A binder for this site on a MarR-family DNA-binding transcriptional regulator from Vibrio faces a mixed chemical problem. One face of a helix offers hydrophobic side chains, with an acidic group at one end and a basic group at the other, while exposed backbone lies nearby. A partner has to cover the nonpolar surface without stranding the polar groups around it.

All structures and binding outcomes described here are computed, not measured.

The target sequence: MKSSSIERHIAHLSQCLRETITTQMAKQHISLSFFQGLILLHIGEFERCTAHDLVVQTKKDKAQITRLVNELIELKMVVREKSQQDKRQSLLSLTDEGIVLFAQIKQLRAEIKQQMTQGLSDGQQQQLQQWLGVMERNLSH

The starting binder, a 115-residue nanobody: QVQLVESGGALVQPGGSLRLSCAASGFTGEIYLLRWYRQAPGKEREWVAGMRVRDGSISYEDSVKGRFTISRDDARNTVYLQMNSLKPEDTAVYYCNVISGRNYWGQGTQVTVSS

Backbone model:
Amino acid sequence: MKSSSIERHIAHLSQCLRETITTQMAKQHISLSFFQGLILLHIGEFERCTAHDLVVQTKKDKAQITRLVNELIELKMVVREKSQQDKRQSLLSLTDEGIVLFAQIKQLRAEIKQQMTQGLSDGQQQQLQQWLGVMERNLSH
Amino acid sequence: QVQLVESGGALVQPGGSLRLSCAASGFTGEIYLLRWYRQAPGKEREWVAGMRVRDGSISYEDSVKGRFTISRDDARNTVYLQMNSLKPEDTAVYYCNVISGRNYWGQGTQVTVSS
């Protein structure tokens, strides 16, 4: 069987991962979209999160980030407050119910990571991360 | 194996005090929320007090503000609920609740306030 190219393997793996995360969220009765869950996860990882931080971290455009954040606010998972240091800047944080979902999503993603890397040693995983990092840097110039 | 064990529930007269403990063990991940709930006979379980672990912020249900205090001993992995000026309406089973990837509950400890 002829081997597939690296970029096609990466694209297929990305699709499999997204589908697996979405399926597990549905099984756990998390009614967020994949990208709503991703934004929630990023907000929960940082204490002083702004919409700009989300644009940088996710590589999504500002309009898409604004829409996702507003959806999470309407669901009462996220709150927006003006920064005391810079009143033009809004800080994003989780509600208590947002923290419950964040913790649940973080856990299910950790379990999927372990499933996905079965058969790879810690050294192999570390090397793979380094190779993926090289490819990401090459495409970011 | 994750375990939450509440203790300290007792029969006490109105105006008395109790301190509840919740010993937590077996957690391998980050703990995000520490909460106390209670359930009176024939009623739904209700939130009483909570602490966000990352910044230590604390909140209380209105009917217990000023009387109850939630606290934590990091070294012993134990959460406390100090209950002062107890009233008959505080009679309930008290439950420890921990959010750490999953939603964990203790088995409860009975508090009875009666003359």

Numbering runs sequentially along each chain, not by an antibody scheme. Each round alters the current lead, the best design so far, which at first is the starting nanobody.

## Round 1: Arg52 and Arg54

The swaps p.Arg52Ser and p.Arg54Phe alter the binder's CDR2 loop. Arg52 forms a salt bridge with target Asp96, hydrogen-bonds to the Leu94 backbone and rests against Ile99. Arg54 hydrogen-bonds to the target's Gly44 backbone, near the like-charged Lys106.

The variant is predicted to be a far worse binder than the current lead, and no reliable pose emerges. Losing the arginines' polar bonds is a plausible cause, though their shares cannot be separated.

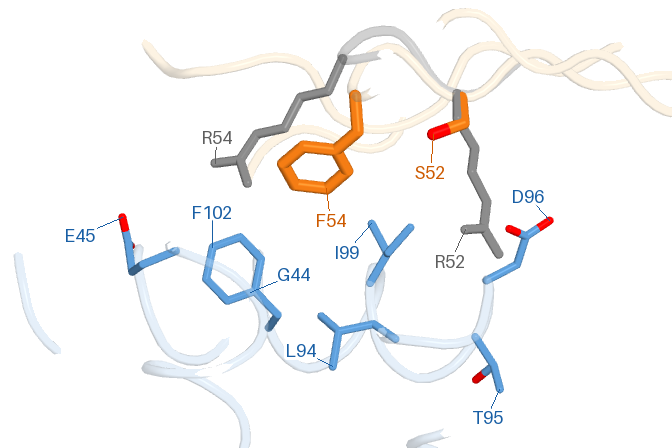
The swaps p.Arg52Ser and p.Arg54Phe are laid onto the earlier pose near target Gly44, Leu94 and Asp96, with old side chains gray, new ones orange and target residues blue. Only one of the repeated predictions is pictured each time, with dashes for its possible hydrogen bonds; only those that persist from model to model count as bonds in the text.

## Round 2: Tyr32, Leu33 and Gly101

This round combines p.Tyr32Arg and p.Leu33Lys in CDR1 with p.Gly101Glu in CDR3. Tyr32 covers target Ile99, Phe102 and Ala103 and hydrogen-bonds to Lys106. Leu33 lies against target Asp96 and Ile99, while Gly101 grazes Ala103, Gln104 and Gln107.

With these swaps, the binder likely ranks far below the current lead. Its placement is uncertain, but bringing charges onto a largely nonpolar patch may be costly.

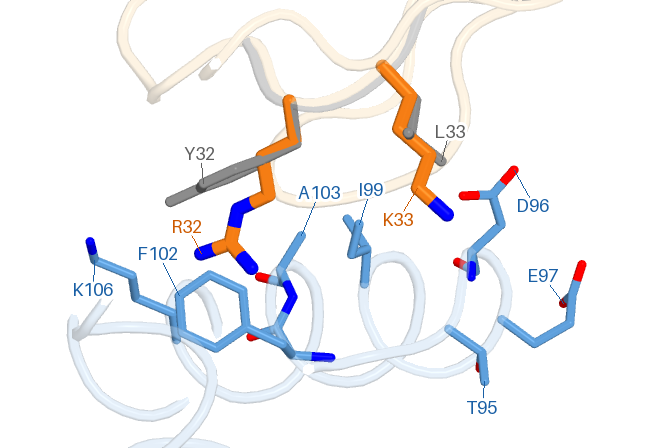
The swaps p.Tyr32Arg and p.Leu33Lys are overlaid on the earlier pose by target Asp96, Ile99 and Lys106.

## Round 3: Tyr32 and Arg54

Here p.Tyr32Met replaces the ring lying on the target helix, and p.Arg54Ile replaces the donor to the target's Gly44 backbone.

The pair pushes predicted binding sharply downward, leaving no dependable pose. Neither new side chain can donate a hydrogen bond, which suggests that hydrophobicity alone is not enough for at least one of these positions.

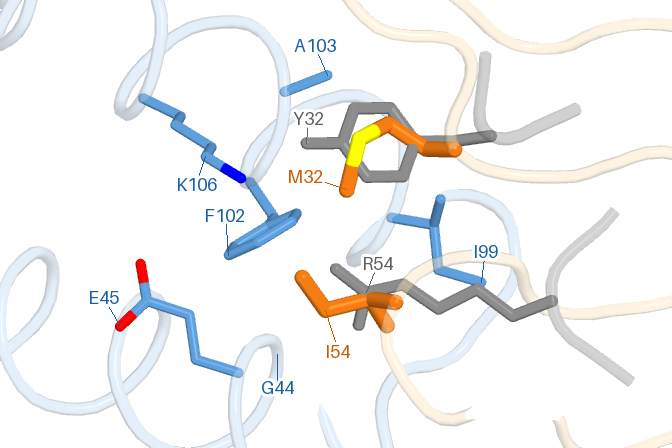
The swaps p.Tyr32Met and p.Arg54Ile appear with target Gly44, Phe102 and Lys106.

## Round 4: Leu33

The single swap p.Leu33Val shortens the side chain that meets target Asp96 and Ile99.

The computed consequence is greatly weakened binding, with no settled pose. Valine is also hydrophobic, but it branches closer to the backbone and probably cannot fill the space that leucine occupies.

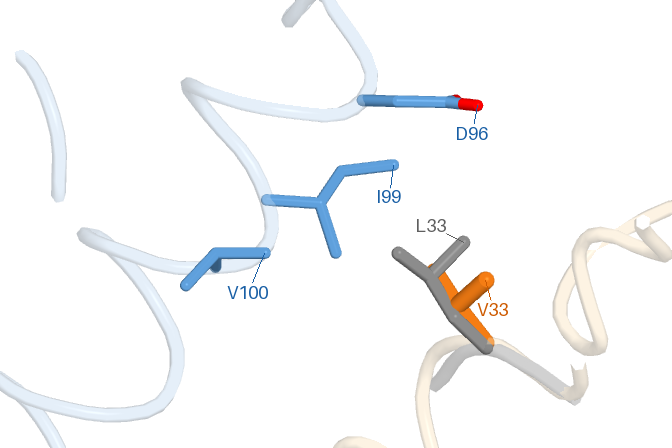
The swap p.Leu33Val is laid onto the earlier pose beside target Asp96, Ile99 and Val100.

## Round 5: Leu33 and Gly101

The swap p.Leu33Asn puts an amide where leucine meets target Asp96 and Ile99. Alongside it, p.Gly101Leu adds bulk where glycine skims target Ala103, Gln104 and Gln107.

This variant is expected to bind far worse than the current lead and cannot be placed with confidence. Asparagine roughly mimics leucine's shape, so its polarity may be the trouble, although crowding at binder position 101 could contribute.

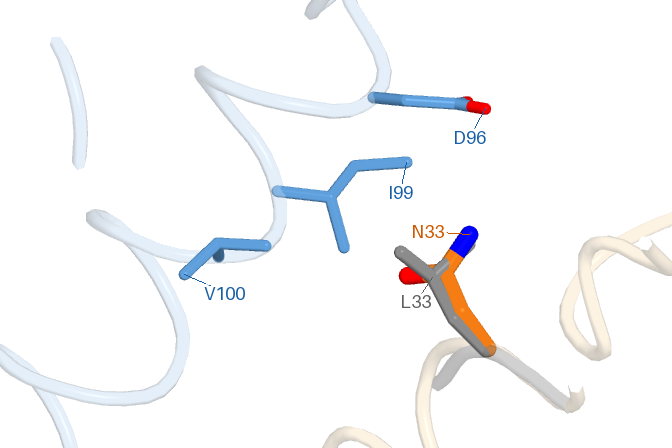
The swap p.Leu33Asn is superimposed on the earlier pose near target Asp96 and Ile99.

## Round 6: Gly101

On its own, p.Gly101Pro stiffens CDR3 at a point of only glancing contact with target Ala103, Gln104 and Gln107.

With proline, the binder likely ranks below the current lead. The ring does settle against target Ala103 and Gln107, so added contact is no guarantee of a gain. Proline restricts the backbone and removes its amide hydrogen, which may distort the loop.

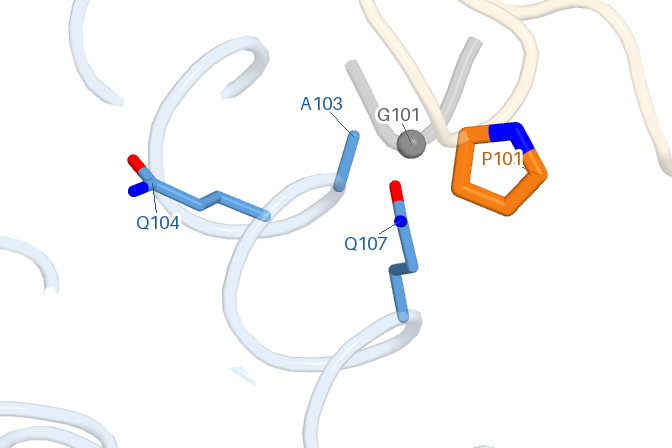
The swap p.Gly101Pro is shown beside target Ala103, Gln104 and Gln107.

## Round 7: Tyr32, Arg54 and Ile99

The swap p.Tyr32Trp enlarges the ring on the target helix, and p.Arg54Ser shortens the side chain reaching target Gly44. In CDR3, p.Ile99Val trims the binder's own Ile99, which leans on target Val100.

Together they drive predicted binding steeply down, and the pose becomes unreliable. The larger ring may fit poorly, or serine may fall short of the target backbone, but no swap can be singled out.

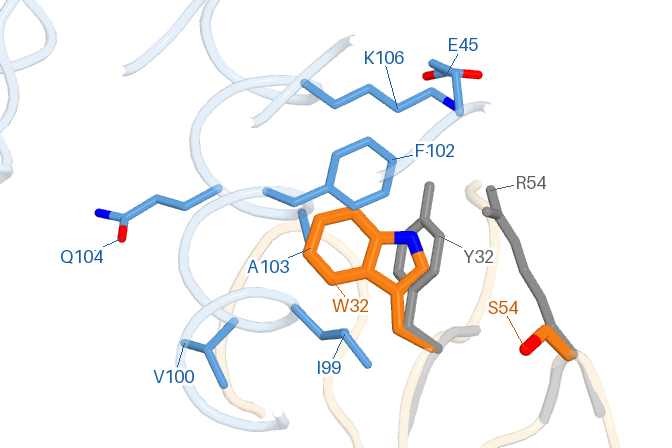
The swaps p.Tyr32Trp and p.Arg54Ser are overlaid on the earlier pose near target Glu45, Phe102 and Lys106.

## Round 8: Arg52

The swap p.Arg52Leu isolates the arginine that engages target Leu94, Asp96 and Ile99.

The predicted result is severely weakened binding, with no credible pose. Leucine offers nonpolar surface but can form neither the salt bridge nor the backbone hydrogen bond, so the guanidinium group appears central to this contact.

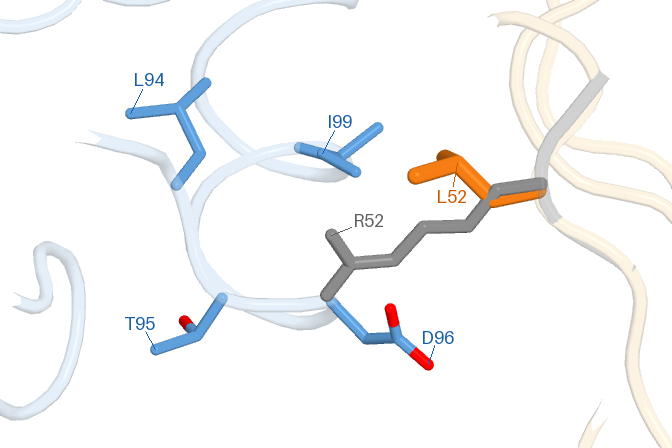
The swap p.Arg52Leu is laid onto the earlier pose by target Leu94, Asp96 and Ile99.

## Round 9: Gly101

The swap p.Gly101Ser adds a small polar side chain where glycine brushes target Ala103, Gln104 and Gln107.

The variant is predicted to be a better binder and becomes the current lead. Ser101 nestles against target Gln107. Unlike proline, serine keeps the backbone amide hydrogen and much of the flexibility, so it probably gains contact without straining the loop.

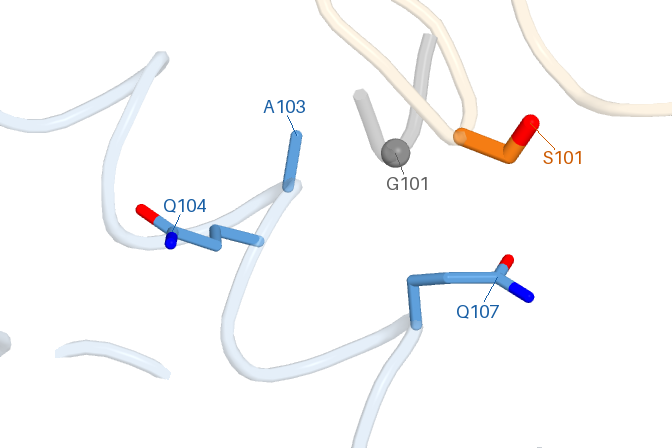
The swap p.Gly101Ser appears with target Ala103, Gln104 and Gln107.

## Round 10: Arg35

The swap p.Arg35Glu reverses the charge of a CDR1 residue that only grazes target Val100.

With glutamate, the binder likely ranks far below the current lead, and no firm pose is found. So faint a contact hardly explains this. Target Asp96 is nearby, however, and may favor a positive neighbor while repelling a negative one.

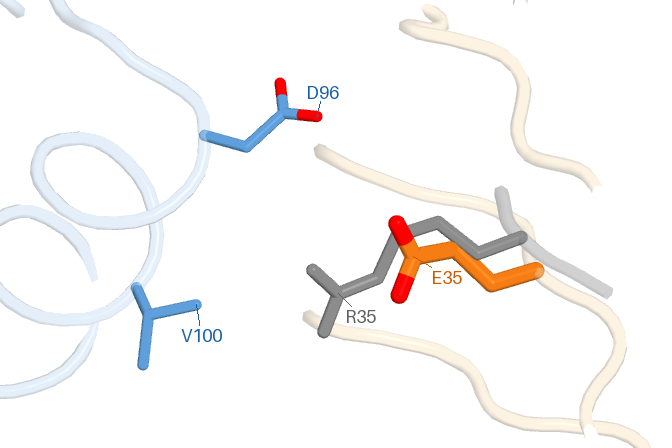
The swap p.Arg35Glu is shown near target Asp96 and Val100.

## Round 11: Val53 and Ile99

The swap p.Val53Pro changes a CDR2 residue with no lasting target contact, while p.Ile99Val shortens the binder side chain resting on target Val100.

The pair moves predicted binding upward, and both swaps pass into the current lead. Binder Val99 still meets target Val100, and Pro53 stays clear of the target, so the contacts do not explain the gain. Proline may steady the loop between Arg52 and Arg54, but either swap could be responsible.

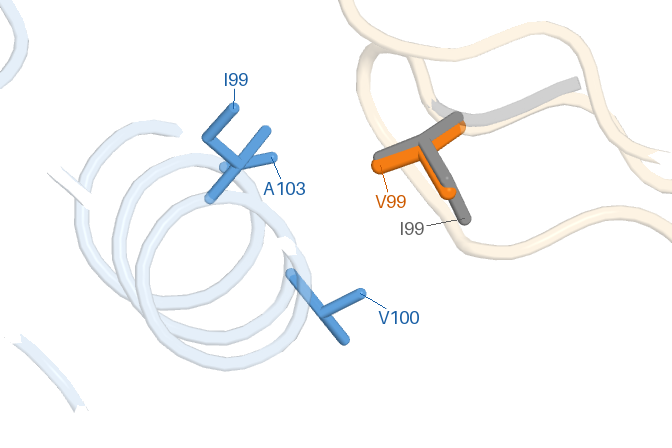
The swap p.Ile99Val in the binder is drawn with target Ile99, Val100 and Ala103.

## Round 12: Arg35, Arg52 and Ser101

This round joins p.Arg35His, p.Arg52Ile and p.Ser101Thr. Arg35 now lightly touches target Asp96, Glu97 and Val100. Arg52 holds target Leu94, Asp96 and Ile99, and Ser101 lies against Gln107.

The modelled consequence is much weaker binding, without a trustworthy pose. Given round 8, losing Arg52 could suffice, so little is learned about the histidine or threonine.

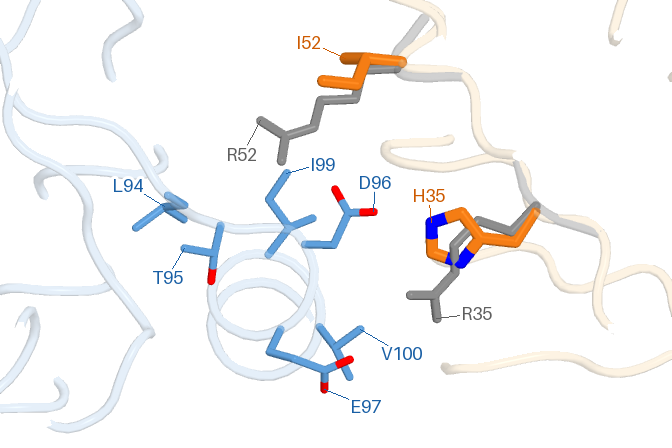
The swaps p.Arg52Ile and p.Arg35His are overlaid on the earlier pose near target Leu94, Asp96 and Glu97.

## Round 13: Glu30, Asp55 and Arg102

The swaps p.Glu30Pro, p.Asp55Asn and p.Arg102Gly fall in CDR1, CDR2 and CDR3 respectively. Neither acidic residue contacts the target consistently. Arg102, salt-bridged to target Glu111 in the starting design, now only skims it.

The variant is expected to bind better and becomes the current lead, carrying all three swaps. Asn55 brushes target Glu47, while Pro30 and Gly102 make no lasting contact. Removing negative charge near that glutamate may help, as may altered loop shapes, but the credit cannot be divided.

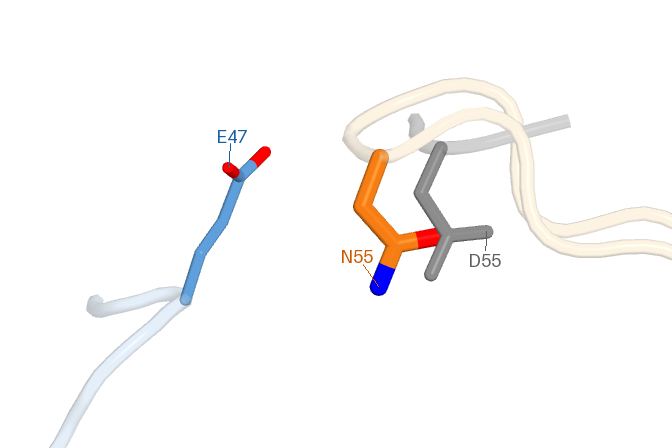
The swap p.Asp55Asn is shown beside target Glu47.

## Round 14: Leu33 and Val99

Leucine and valine trade places in the binder: p.Leu33Val at the contact with target Asp96 and Ile99, and p.Val99Leu at the contact with target Val100.

With this exchange, the binder likely ranks far below the current lead and has no clear pose. Valine at position 33 may account for the loss, as in round 4, and the new leucine does not appear to compensate.

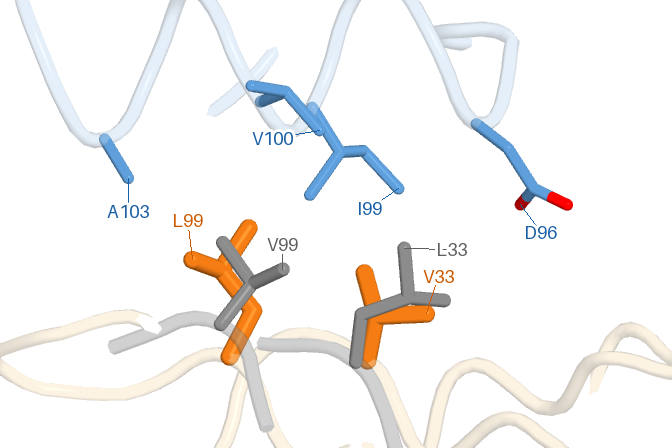
The swaps p.Val99Leu and p.Leu33Val appear with target Asp96, Ile99 and Val100.

## Round 15: Leu33

The swap p.Leu33Val returns alone, now in a lead altered in all three loops, where Leu33 still meets target Asp96 and Ile99.

Predicted binding again drops steeply, and the pose is unresolved. The same result in two backgrounds supports the inference that this spot needs leucine's reach and shape.

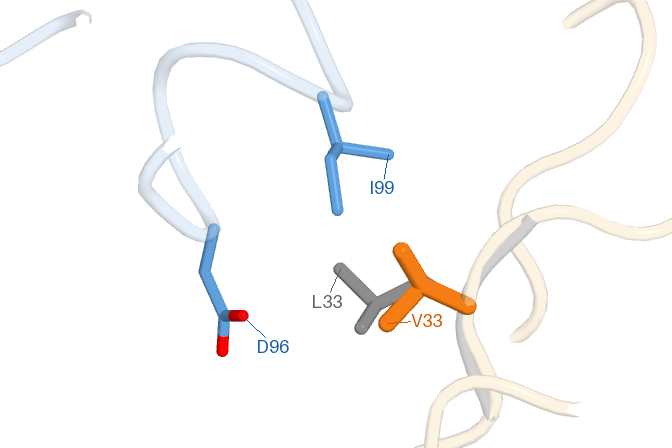
The swap p.Leu33Val is laid onto the earlier pose next to target Asp96 and Ile99.

## Round 16: Arg35 and Ser100

The swap p.Arg35Asn replaces an arginine that, in the current lead, forms a salt bridge with target Asp96. In CDR3, p.Ser100Ala removes the hydroxyl from a residue grazing target Ala103.

The computed consequence is weakened binding. Asn35 makes no lasting target contact, whereas Ala100 keeps the light touch on Ala103. The lost salt bridge is the likelier cause and would fit the steeper fall on charge reversal in round 10, though it is not isolated here.

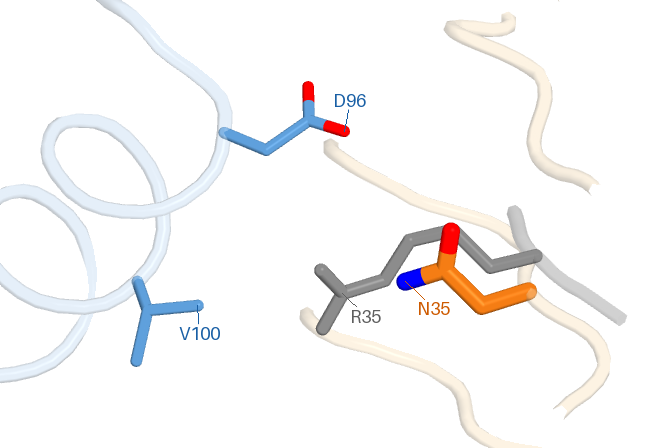
The swap p.Arg35Asn is shown near target Asp96 and Val100.

## Round 17: Tyr32, Arg52 and Ser100

This round combines p.Tyr32Asp, p.Arg52Tyr and p.Ser100Ala. Tyr32 spans target Ile99, Phe102, Ala103 and Lys106. Arg52 engages target Leu94, Asp96 and Ile99, and Ser100 skims Ala103.

The variant is predicted to bind far worse than the current lead, with no convincing pose. Aspartate cannot cover the hydrophobic patch and tyrosine cannot supply arginine's charge, so either could explain the loss.

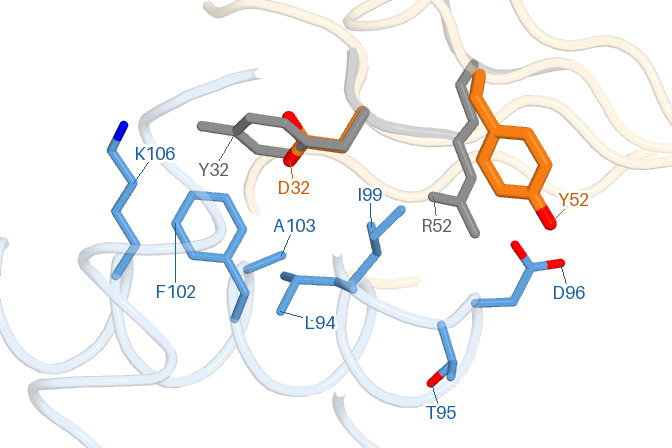
The swaps p.Arg52Tyr and p.Tyr32Asp are overlaid on the earlier pose near target Asp96, Phe102 and Lys106.

## The resulting design

The best design overall is the lead from round 13, carrying p.Glu30Pro, p.Val53Pro, p.Asp55Asn, p.Ile99Val, p.Gly101Ser and p.Arg102Gly. It is predicted to bind far better than the starting nanobody, and its interface is modelled with confidence.

The final sequence: QVQLVESGGALVQPGGSLRLSCAASGFTGPIYLLRWYRQAPGKEREWVAGMRPRNGSISYEDSVKGRFTISRDDARNTVYLQMNSLKPEDTAVYYCNVVSSGNYWGQGTQVTVSS

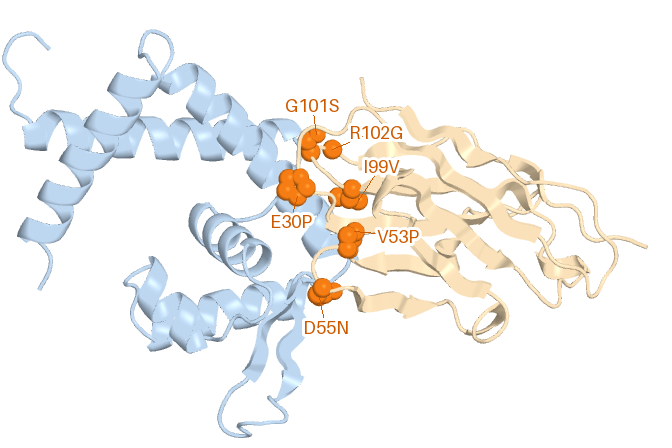
The whole final complex shows the target in pale blue and the binder in pale orange, with side chains that differ from the start as orange spheres.

## What this target wants

The predictions favor a close-fitting hydrophobic center bordered by polar anchors. Binder Leu33 supplies the nonpolar reach to target Ile99, and binder position 99 suits a small branched side chain against target Val100. Arg52 and Arg35 provide positive charge at target Asp96, with Arg52 also bonding to the Leu94 backbone.

Binder Tyr32 lays an aromatic ring across target Ile99, Phe102 and Ala103 and hydrogen-bonds to Lys106, while Arg54 reaches the Gly44 backbone. Both look worth keeping, although neither is ever changed alone.

The predictions disfavor shortening Leu33, removing the charge of Arg52, making position 35 acidic and placing proline at position 101, where serine fares better. Computed gains come from modest changes at the rim and within the loops, with the central contacts left intact.